Fitting a nanobody to a Caenorhabditis ankyrin repeat protein

The site on this Caenorhabditis ankyrin repeat domain-containing protein poses a problem of mixed chemistry. Its largely helical surface sets greasy side chains beside charged and polar ones, and a nanobody must cover the former without stranding the latter. Because the structures are modelled rather than measured, read every effect on binding as a prediction.

Target: MPAAAEEKATAMLLQCIENGRVDILCSILSQMKNKADFHEQVDVICCSEGTLLHIAVTLDSTDTVSALLANGVNACVQNNEGKTAFQCCKSDAVRNAFVQEVLRAITMSK

Starting nanobody: QVQLQESGGGLVQAGGSLRLSCAASGSVTSSWPMGWYRQAPGKQREFVAISFGGKTHYAGSVKGRFTISRDNAKNTVYLQMNSLEPEDTAVYYCNVFNRRDDYWGQGTQVTVSA

Here is the predicted structure of the unmutated complex.
Amino acid sequence: MPAAAEEKATAMLLQCIENGRVDILCSILSQMKNKADFHEQVDVICCSEGTLLHIAVTLDSTDTVSALLANGVNACVQNNEGKTAFQCCKSDAVRNAFVQEVLRAITMSK
Amino acid sequence: QVQLQESGGGLVQAGGSLRLSCAASGSVTSSWPMGWYRQAPGKQREFVAISFGGKTHYAGSVKGRFTISRDNAKNTVYLQMNSLEPEDTAVYYCNVFNRRDDYWGQGTQVTVSA
Repeated sequence: MPAAAEEKATAMLLQCIENGRVDILCSILSQMKNKADFHEQVDVICCSEGTLLHIAVTLDSTDTVSALLANGVNACVQNNEGKTAFQCCKSDAVRNAFVQEVLRAITMSK
Repeated sequence: QVQLQESGGGLVQAGGSLRLSCAASGSVTSSWPMGWYRQAPGKQREFVAISFGGKTHYAGSVKGRFTISRDNAKNTVYLQMNSLEPEDTAVYYCNVFNRRDDYWGQGTQVTVSA
């Protein structure tokens, strides 16, 4: 059955990630995160790498990883190999982006 | 290989309206995001609006005043700018991209006088 609803934002977000358009990515995410279907659109397995966050990690893009995490993307989703995006990190810079976001979330709890 | 041609810029008084057009030629398809950025003197280029897959998205500063629309038959995107303010003064750039490529127009000047 083809999708009958609005085209999911996943494809647009993926294009932003692959093209390094962090400004558009953040703008879209900030408007999506109050919607009921936010996680259904941003936390799905959407390619062989896994979720959008897995793709950002594969591209080794610190800015993209930070933007996704800061906007409430679920870091605990496992890809088809059973790995979280953090477990797929290749560089210390990207690993540090996860650490900094955890620290930010703890210090900014309301 | 994509070429973008902006038009519709000009001088307008505050509270006025302008409609920008951007015609794309070459291998652009309706699935490619098309949109608008702007750059005021001495500032970084900033996102304004984008159209993709029947969806639109706006920067907060223009939401409610600007409307992006798209005519896929003409490969043309429009920006209707209402309730213009002096802070909207900038060069407006058309942008289209896909996974591999990123294309920009040469820009059209919008000047909003008090």

Numbering runs sequentially along each chain, not by an antibody scheme. Every change is in the nanobody, and each mutant is built on and compared with the current lead, initially the starting design.

Problem: In CDR3, Phe97 packs against the target's Gln15, Asn19 and Arg21, and Asp102 forms a salt bridge with that arginine. Would phenylalanine 97 to tyrosine plus aspartate 102 to asparagine hurt the predicted grip?

Solution: Yes, predicted binding weakens greatly, and no reliable pose emerges. Asparagine lacks the bridging charge, a plausible cause, but the tyrosine may also contribute.

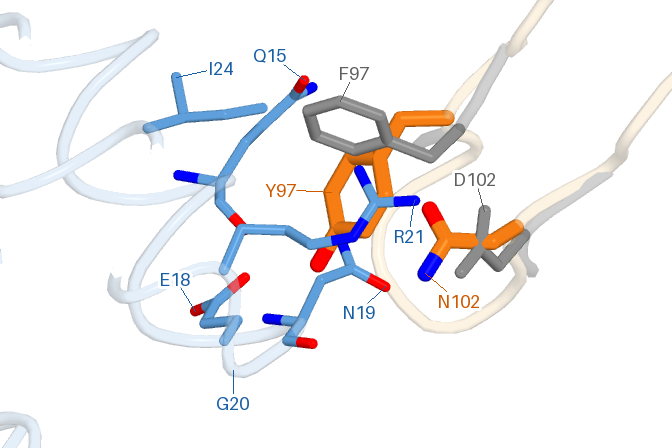
Tyr97 and Asn102 overlaid near target Gln15, Asn19 and Arg21, with old side chains gray, new ones orange and target residues blue. Only one of the repeated predictions is pictured each time, with dashes for its possible hydrogen bonds; only those that persist from model to model count as bonds in the text.

Problem: Ser31 in CDR1 grazes the target's Gln15, while Asp102 pairs with its Arg21. With serine 31 to lysine and aspartate 102 to isoleucine, does the modelled nanobody hold on as well?

Solution: No, it is predicted to hold far less well, and its placement is uncertain. Isoleucine cannot pair with a charge, though the lysine's share is unknown.

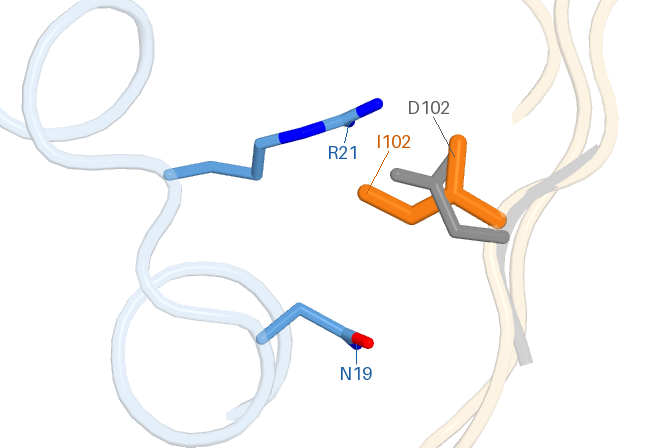
Aspartate 102 to isoleucine, overlaid near target Asn19 and Arg21.

Problem: Would aspartate 102 to glycine alone, removing the side chain that meets the target's Arg21, disrupt predicted binding?

Solution: Yes, severely, leaving no dependable pose. Glycine adds no bulk, so the lost salt bridge, perhaps with a looser loop, is the likely cause.

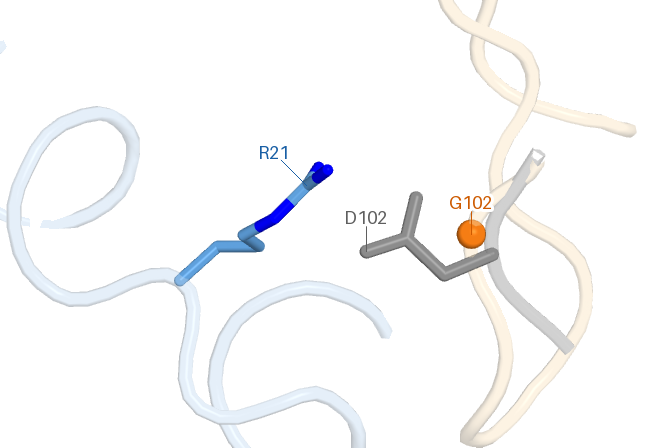
Aspartate 102 to glycine, overlaid near target Arg21.

Problem: His57 in CDR2 hydrogen bonds to the target's Ser27 and Ile28 and rests against both and Gln31. Phe97 covers target Gln15, Asn19 and Arg21. Sort histidine 57 to arginine with phenylalanine 97 to isoleucine into a predicted bin: stronger, weaker or no change.

Solution: Much weaker in the prediction, with no settled binding mode. Both positions lose a flat ring, and either loss could be responsible.

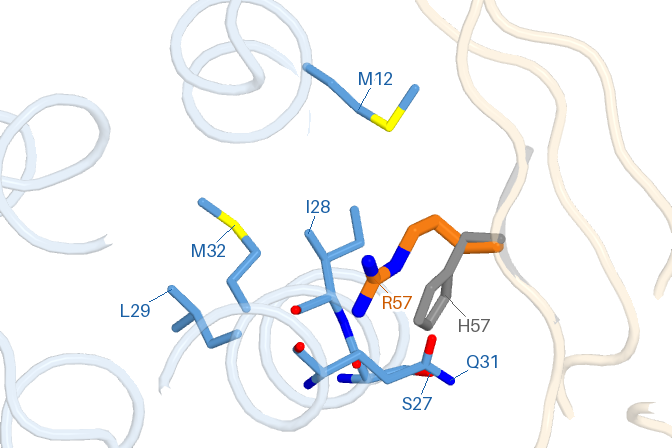
Histidine 57 to arginine, overlaid near target Ser27, Ile28 and Gln31.

Problem: Would replacing the same two packed rings, through histidine 57 to glutamine and phenylalanine 97 to arginine, hurt the modelled grip?

Solution: Yes, predicted binding falls sharply and the pose is unresolved. Arg97 might repel the target's Arg21, or glutamine may pack poorly in the histidine's place.

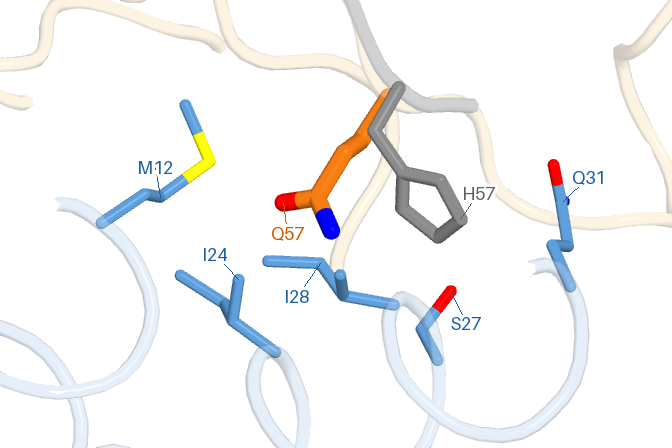
Histidine 57 to glutamine, overlaid near target Ser27, Ile28 and Gln31.

Problem: Phe97 and Asp102 both contact the target's Arg21. After phenylalanine 97 to isoleucine and aspartate 102 to tyrosine, is the predicted hold as good?

Solution: No, it is expected to be far poorer, with no trustworthy arrangement. The target's arginine loses both a ring and a countercharge, and their effects cannot be separated here.

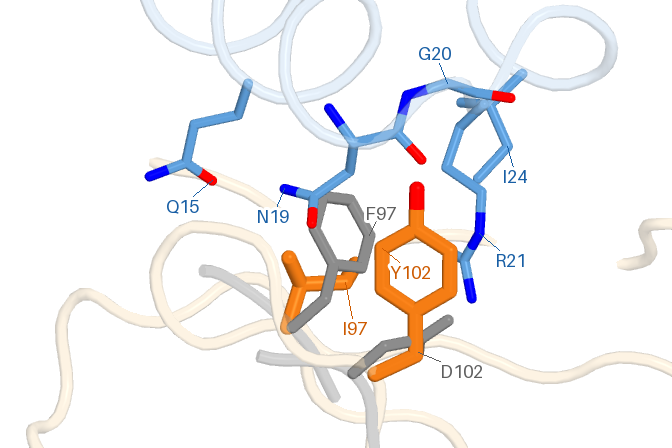
Ile97 and Tyr102, overlaid near target Gln15, Asn19 and Arg21.

Problem: Would aspartate 102 to glutamate, lengthening the partner of the target's Arg21, disrupt modelled binding?

Solution: No, predicted binding looks undisturbed. Glu102 makes the same salt bridge, suggesting that charge matters more than exact length. With no clear gain, the current lead keeps aspartate.

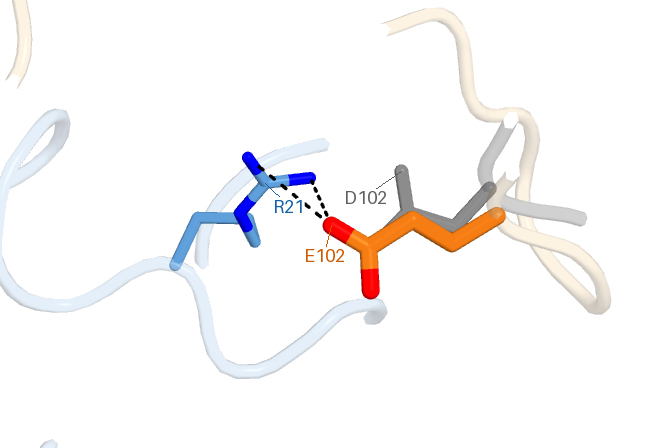
Aspartate 102 to glutamate, beside target Arg21.

Problem: Arg99 in CDR3 lies against the target's Glu18 and forms a salt bridge with it. Is arginine 99 to leucine predicted to be stronger, weaker or unchanged?

Solution: Much weaker by prediction, and the complex cannot be placed reliably. Leucine offers packing but no charge, so this ion pair probably matters too.

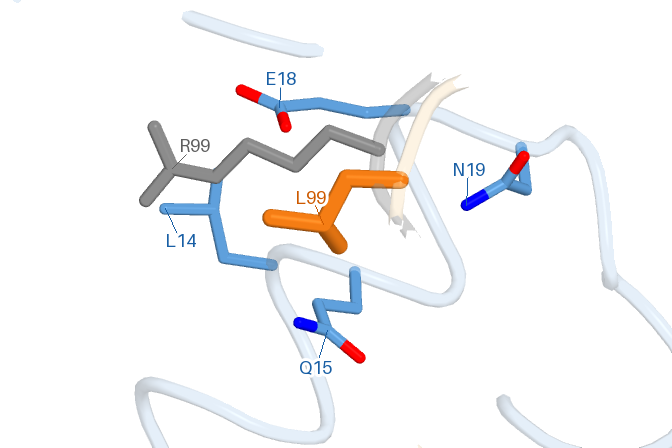
Arginine 99 to leucine, overlaid near target Glu18 and Asn19.

Problem: Would aspartate 102 to lysine, at the salt bridge with the target's Arg21, hurt the computed grip?

Solution: Yes, predicted binding is far weaker, without a convincing pose. Like charges may repel, although the glycine mutant suggests that losing the acid is enough.

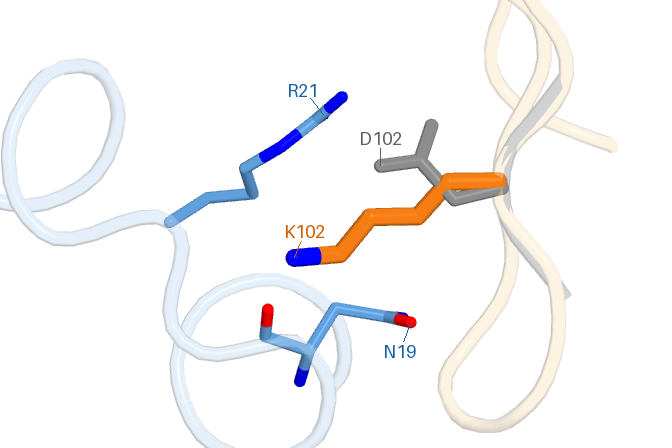
Aspartate 102 to lysine, overlaid near target Asn19 and Arg21.

Problem: His57 touches the target's Ser27, Ile28 and Gln31, and Asp102 its Arg21. With histidine 57 to asparagine and aspartate 102 to leucine, does the model hold on as well?

Solution: No, the predicted hold is much worse and its geometry uncertain. Losing the acid could suffice, so this mutant says little about position 57.

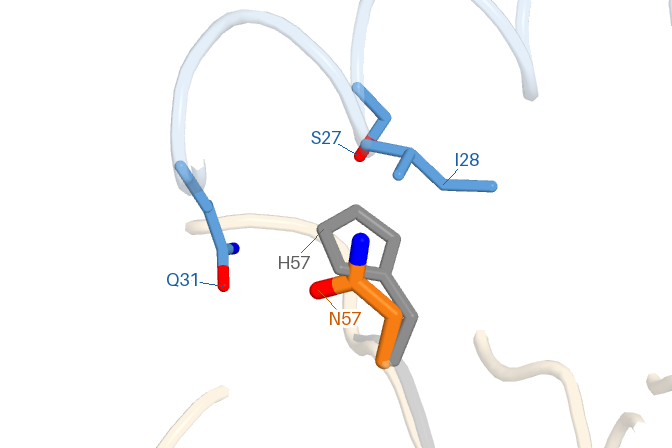
Histidine 57 to asparagine, overlaid near target Ser27, Ile28 and Gln31.

Problem: Asn95 in CDR3 hydrogen bonds to the target's Arg21. Would asparagine 95 to tryptophan disrupt predicted binding?

Solution: Yes, the prediction is plainly worse, though less drastically than for the earlier losses, and the pose is doubtful. The large ring cannot accept that hydrogen bond and may crowd the site.

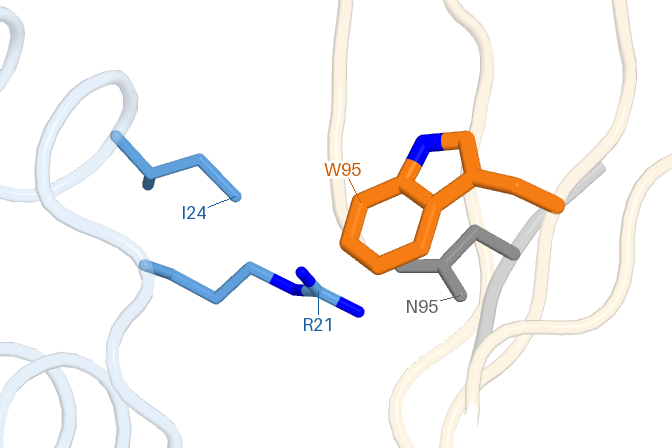
Asparagine 95 to tryptophan, beside target Arg21 and Ile24.

Problem: Sort histidine 57 to asparagine alone, at the contact with the target's Ser27, Ile28 and Gln31, as predicted stronger, weaker or unchanged.

Solution: Far weaker in the model, with no secure pose. Asparagine can hydrogen bond, so histidine's reach and ring shape probably count as well.

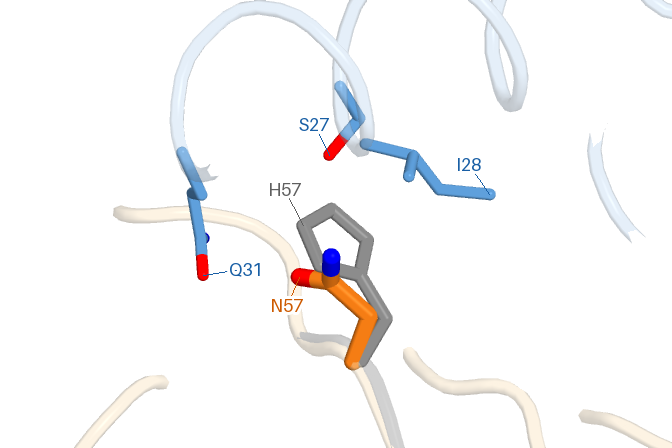
Histidine 57 to asparagine alone, overlaid near target Ser27, Ile28 and Gln31.

Problem: Lys55 in CDR2 only brushes the target's Glu7. Would lysine 55 to phenylalanine hurt the predicted grip?

Solution: No, it improves predicted binding, and this mutant becomes the current lead. Phe55 packs against the target's Lys8, Ala9, Met12 and Ile28. The binder's Pro33 and Ile50 also reach Met12, while Tyr37 leaves target Ile24 and Phe97 leaves target Gln15. Covering a greasy patch likely explains the gain.

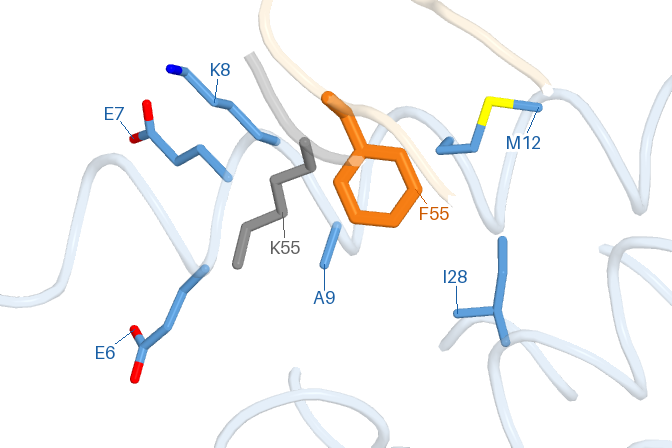
Lysine 55 to phenylalanine, among target Lys8, Ala9, Met12 and Ile28.

Problem: Gly53 in CDR2 makes no lasting contact with the target. After glycine 53 to arginine, does the modelled nanobody hold on as well?

Solution: Yes, it is predicted to hold better, and the change joins Phe55 in the current lead. Arg53 merely skims the target's Lys8 and Ala11, so contacts do not explain the gain.

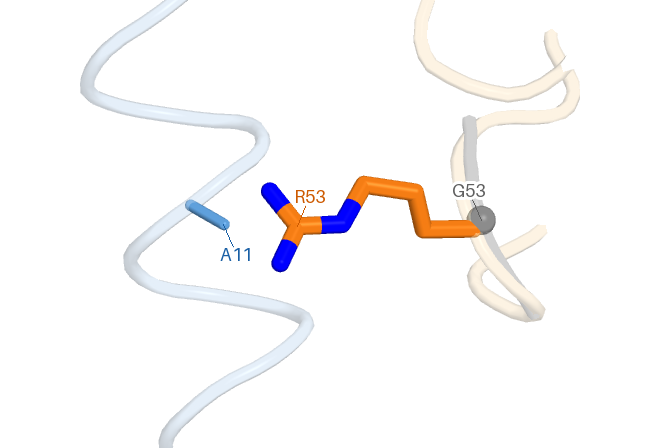
Glycine 53 to arginine, beside target Ala11.

Problem: Pro33 in CDR1 sits against the target's Met12 and Gln15. Would proline 33 to asparagine disrupt computed binding?

Solution: Yes, predicted binding suffers greatly. Asn33 hydrogen bonds to target Gln15 but gives up the proline's packing. Phe55 slips off target Lys8 and Ile28, although Arg99 gains packing on target Glu18. The rigid, nonpolar proline seems to support the greasy contact.

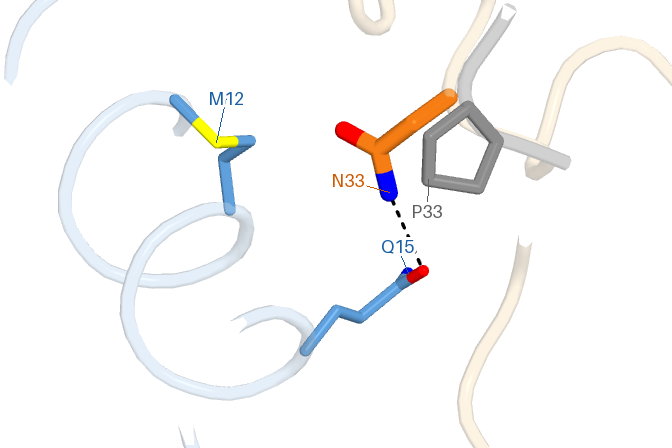
Proline 33 to asparagine, beside target Met12 and Gln15.

Problem: Gly54 in CDR2 lightly touches the target's Lys8, and Phe97 now packs against its Asn19, Arg21 and Ile24. Is glycine 54 to aspartate with phenylalanine 97 to glutamine predicted to be stronger, weaker or unchanged?

Solution: Much weaker, by prediction. Asp54 still only grazes Lys8. Gln97 hydrogen bonds to Arg21 and packs there, but leaves Asn19 and Ile24. The binder's Lys63 and Arg99 lose hydrogen bonds to target Gln31 and Asn19, respectively. Either the missing ring or a less flexible CDR2 could be responsible.

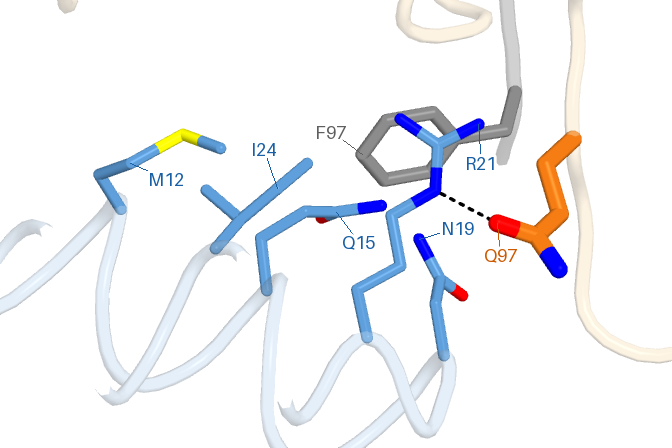
Phenylalanine 97 to glutamine, near target Asn19, Arg21 and Ile24.

Problem: Phe55 spans the target's Lys8, Ala9, Met12 and Ile28, while Asn98 in CDR3 just brushes its Asn19. Would phenylalanine 55 to valine plus asparagine 98 to phenylalanine hurt the modelled grip?

Solution: Yes, predicted binding drops steeply. Val55 keeps only Lys8 and Met12, and Phe98 makes glancing contact with target Gln15 and Asn19. Pro33 loses target Met12, and Arg99 its salt bridge to target Glu18. Valine may be too small, but Phe98 could also unsettle CDR3.

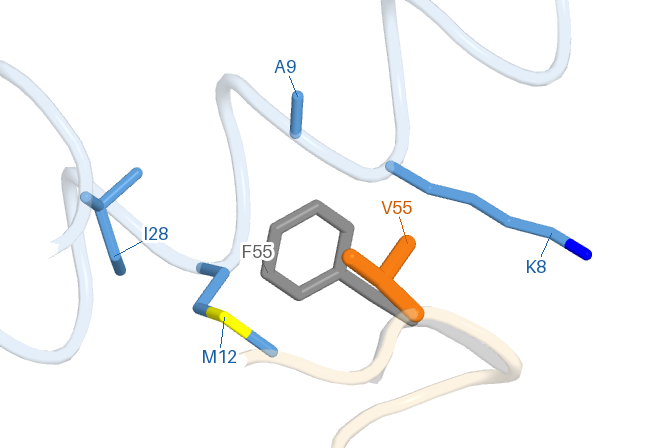
Phenylalanine 55 to valine, near target Lys8, Ala9, Met12 and Ile28.

Problem: In CDR2, Thr56 has no persistent target contact, and Tyr58 hydrogen bonds through its backbone to the target's Gln31. With threonine 56 to arginine and tyrosine 58 to valine, is the predicted hold as good?

Solution: Yes, it is predicted to be better, and both changes are kept. Val58 retains the backbone bond, and Arg56 makes no steady contact. Phe55 gains target Glu7, while His57 and Lys63 lose hydrogen bonds to the target's Ile28 backbone and Gln31, respectively. These shifts do not clearly explain the gain, and neither change earns sole credit.

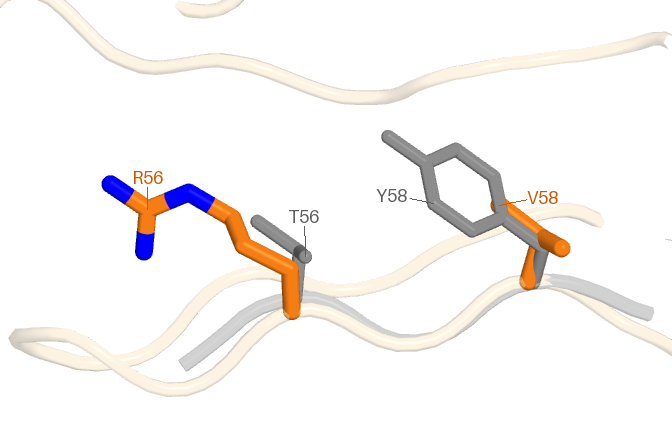
Threonine 56 to arginine and tyrosine 58 to valine, with no target residue close enough to draw.

That mutant is the best overall, carrying Arg53, Phe55, Arg56 and Val58, all in CDR2. It has a confidently modelled interface and is predicted to bind far better than the starting nanobody.

Final nanobody: QVQLQESGGGLVQAGGSLRLSCAASGSVTSSWPMGWYRQAPGKQREFVAISFRGFRHVAGSVKGRFTISRDNAKNTVYLQMNSLEPEDTAVYYCNVFNRRDDYWGQGTQVTVSA

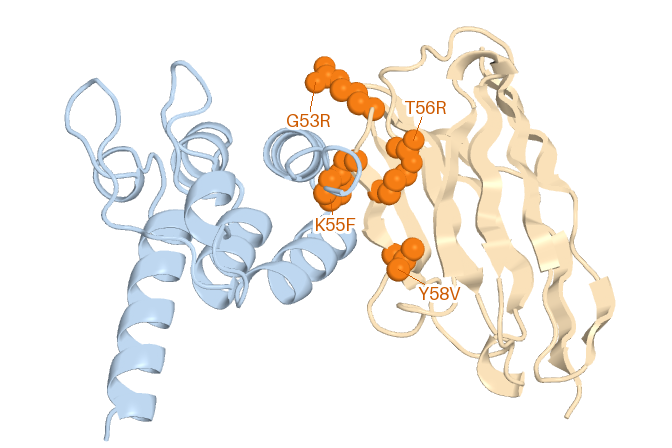
The final complex, with the target pale blue, the nanobody pale orange and side chains that differ from the start as orange spheres.

For this target, the predictions favor nonpolar cover around Met12, Ile24 and Ile28: a large ring at binder position 55, supported by Pro33, Ile50, Phe52 and the framework's Phe47. His57 suits the target's Ser27, while position 58 binds its Gln31 through the backbone. The target's charges want partners: arginine at 99 for Glu18, and aspartate or glutamate at 102 for Arg21, which also meets Asn95 and the framework's Tyr37. Phenylalanine at 97 looks worth keeping, though it is never changed alone. Arginines at 53 and 56 accompany predicted gains without a clear contact explanation.

The predictions argue against removing either salt bridge, putting a bulky ring at 95, or trading the close packing of Pro33 or His57 for a small polar side chain.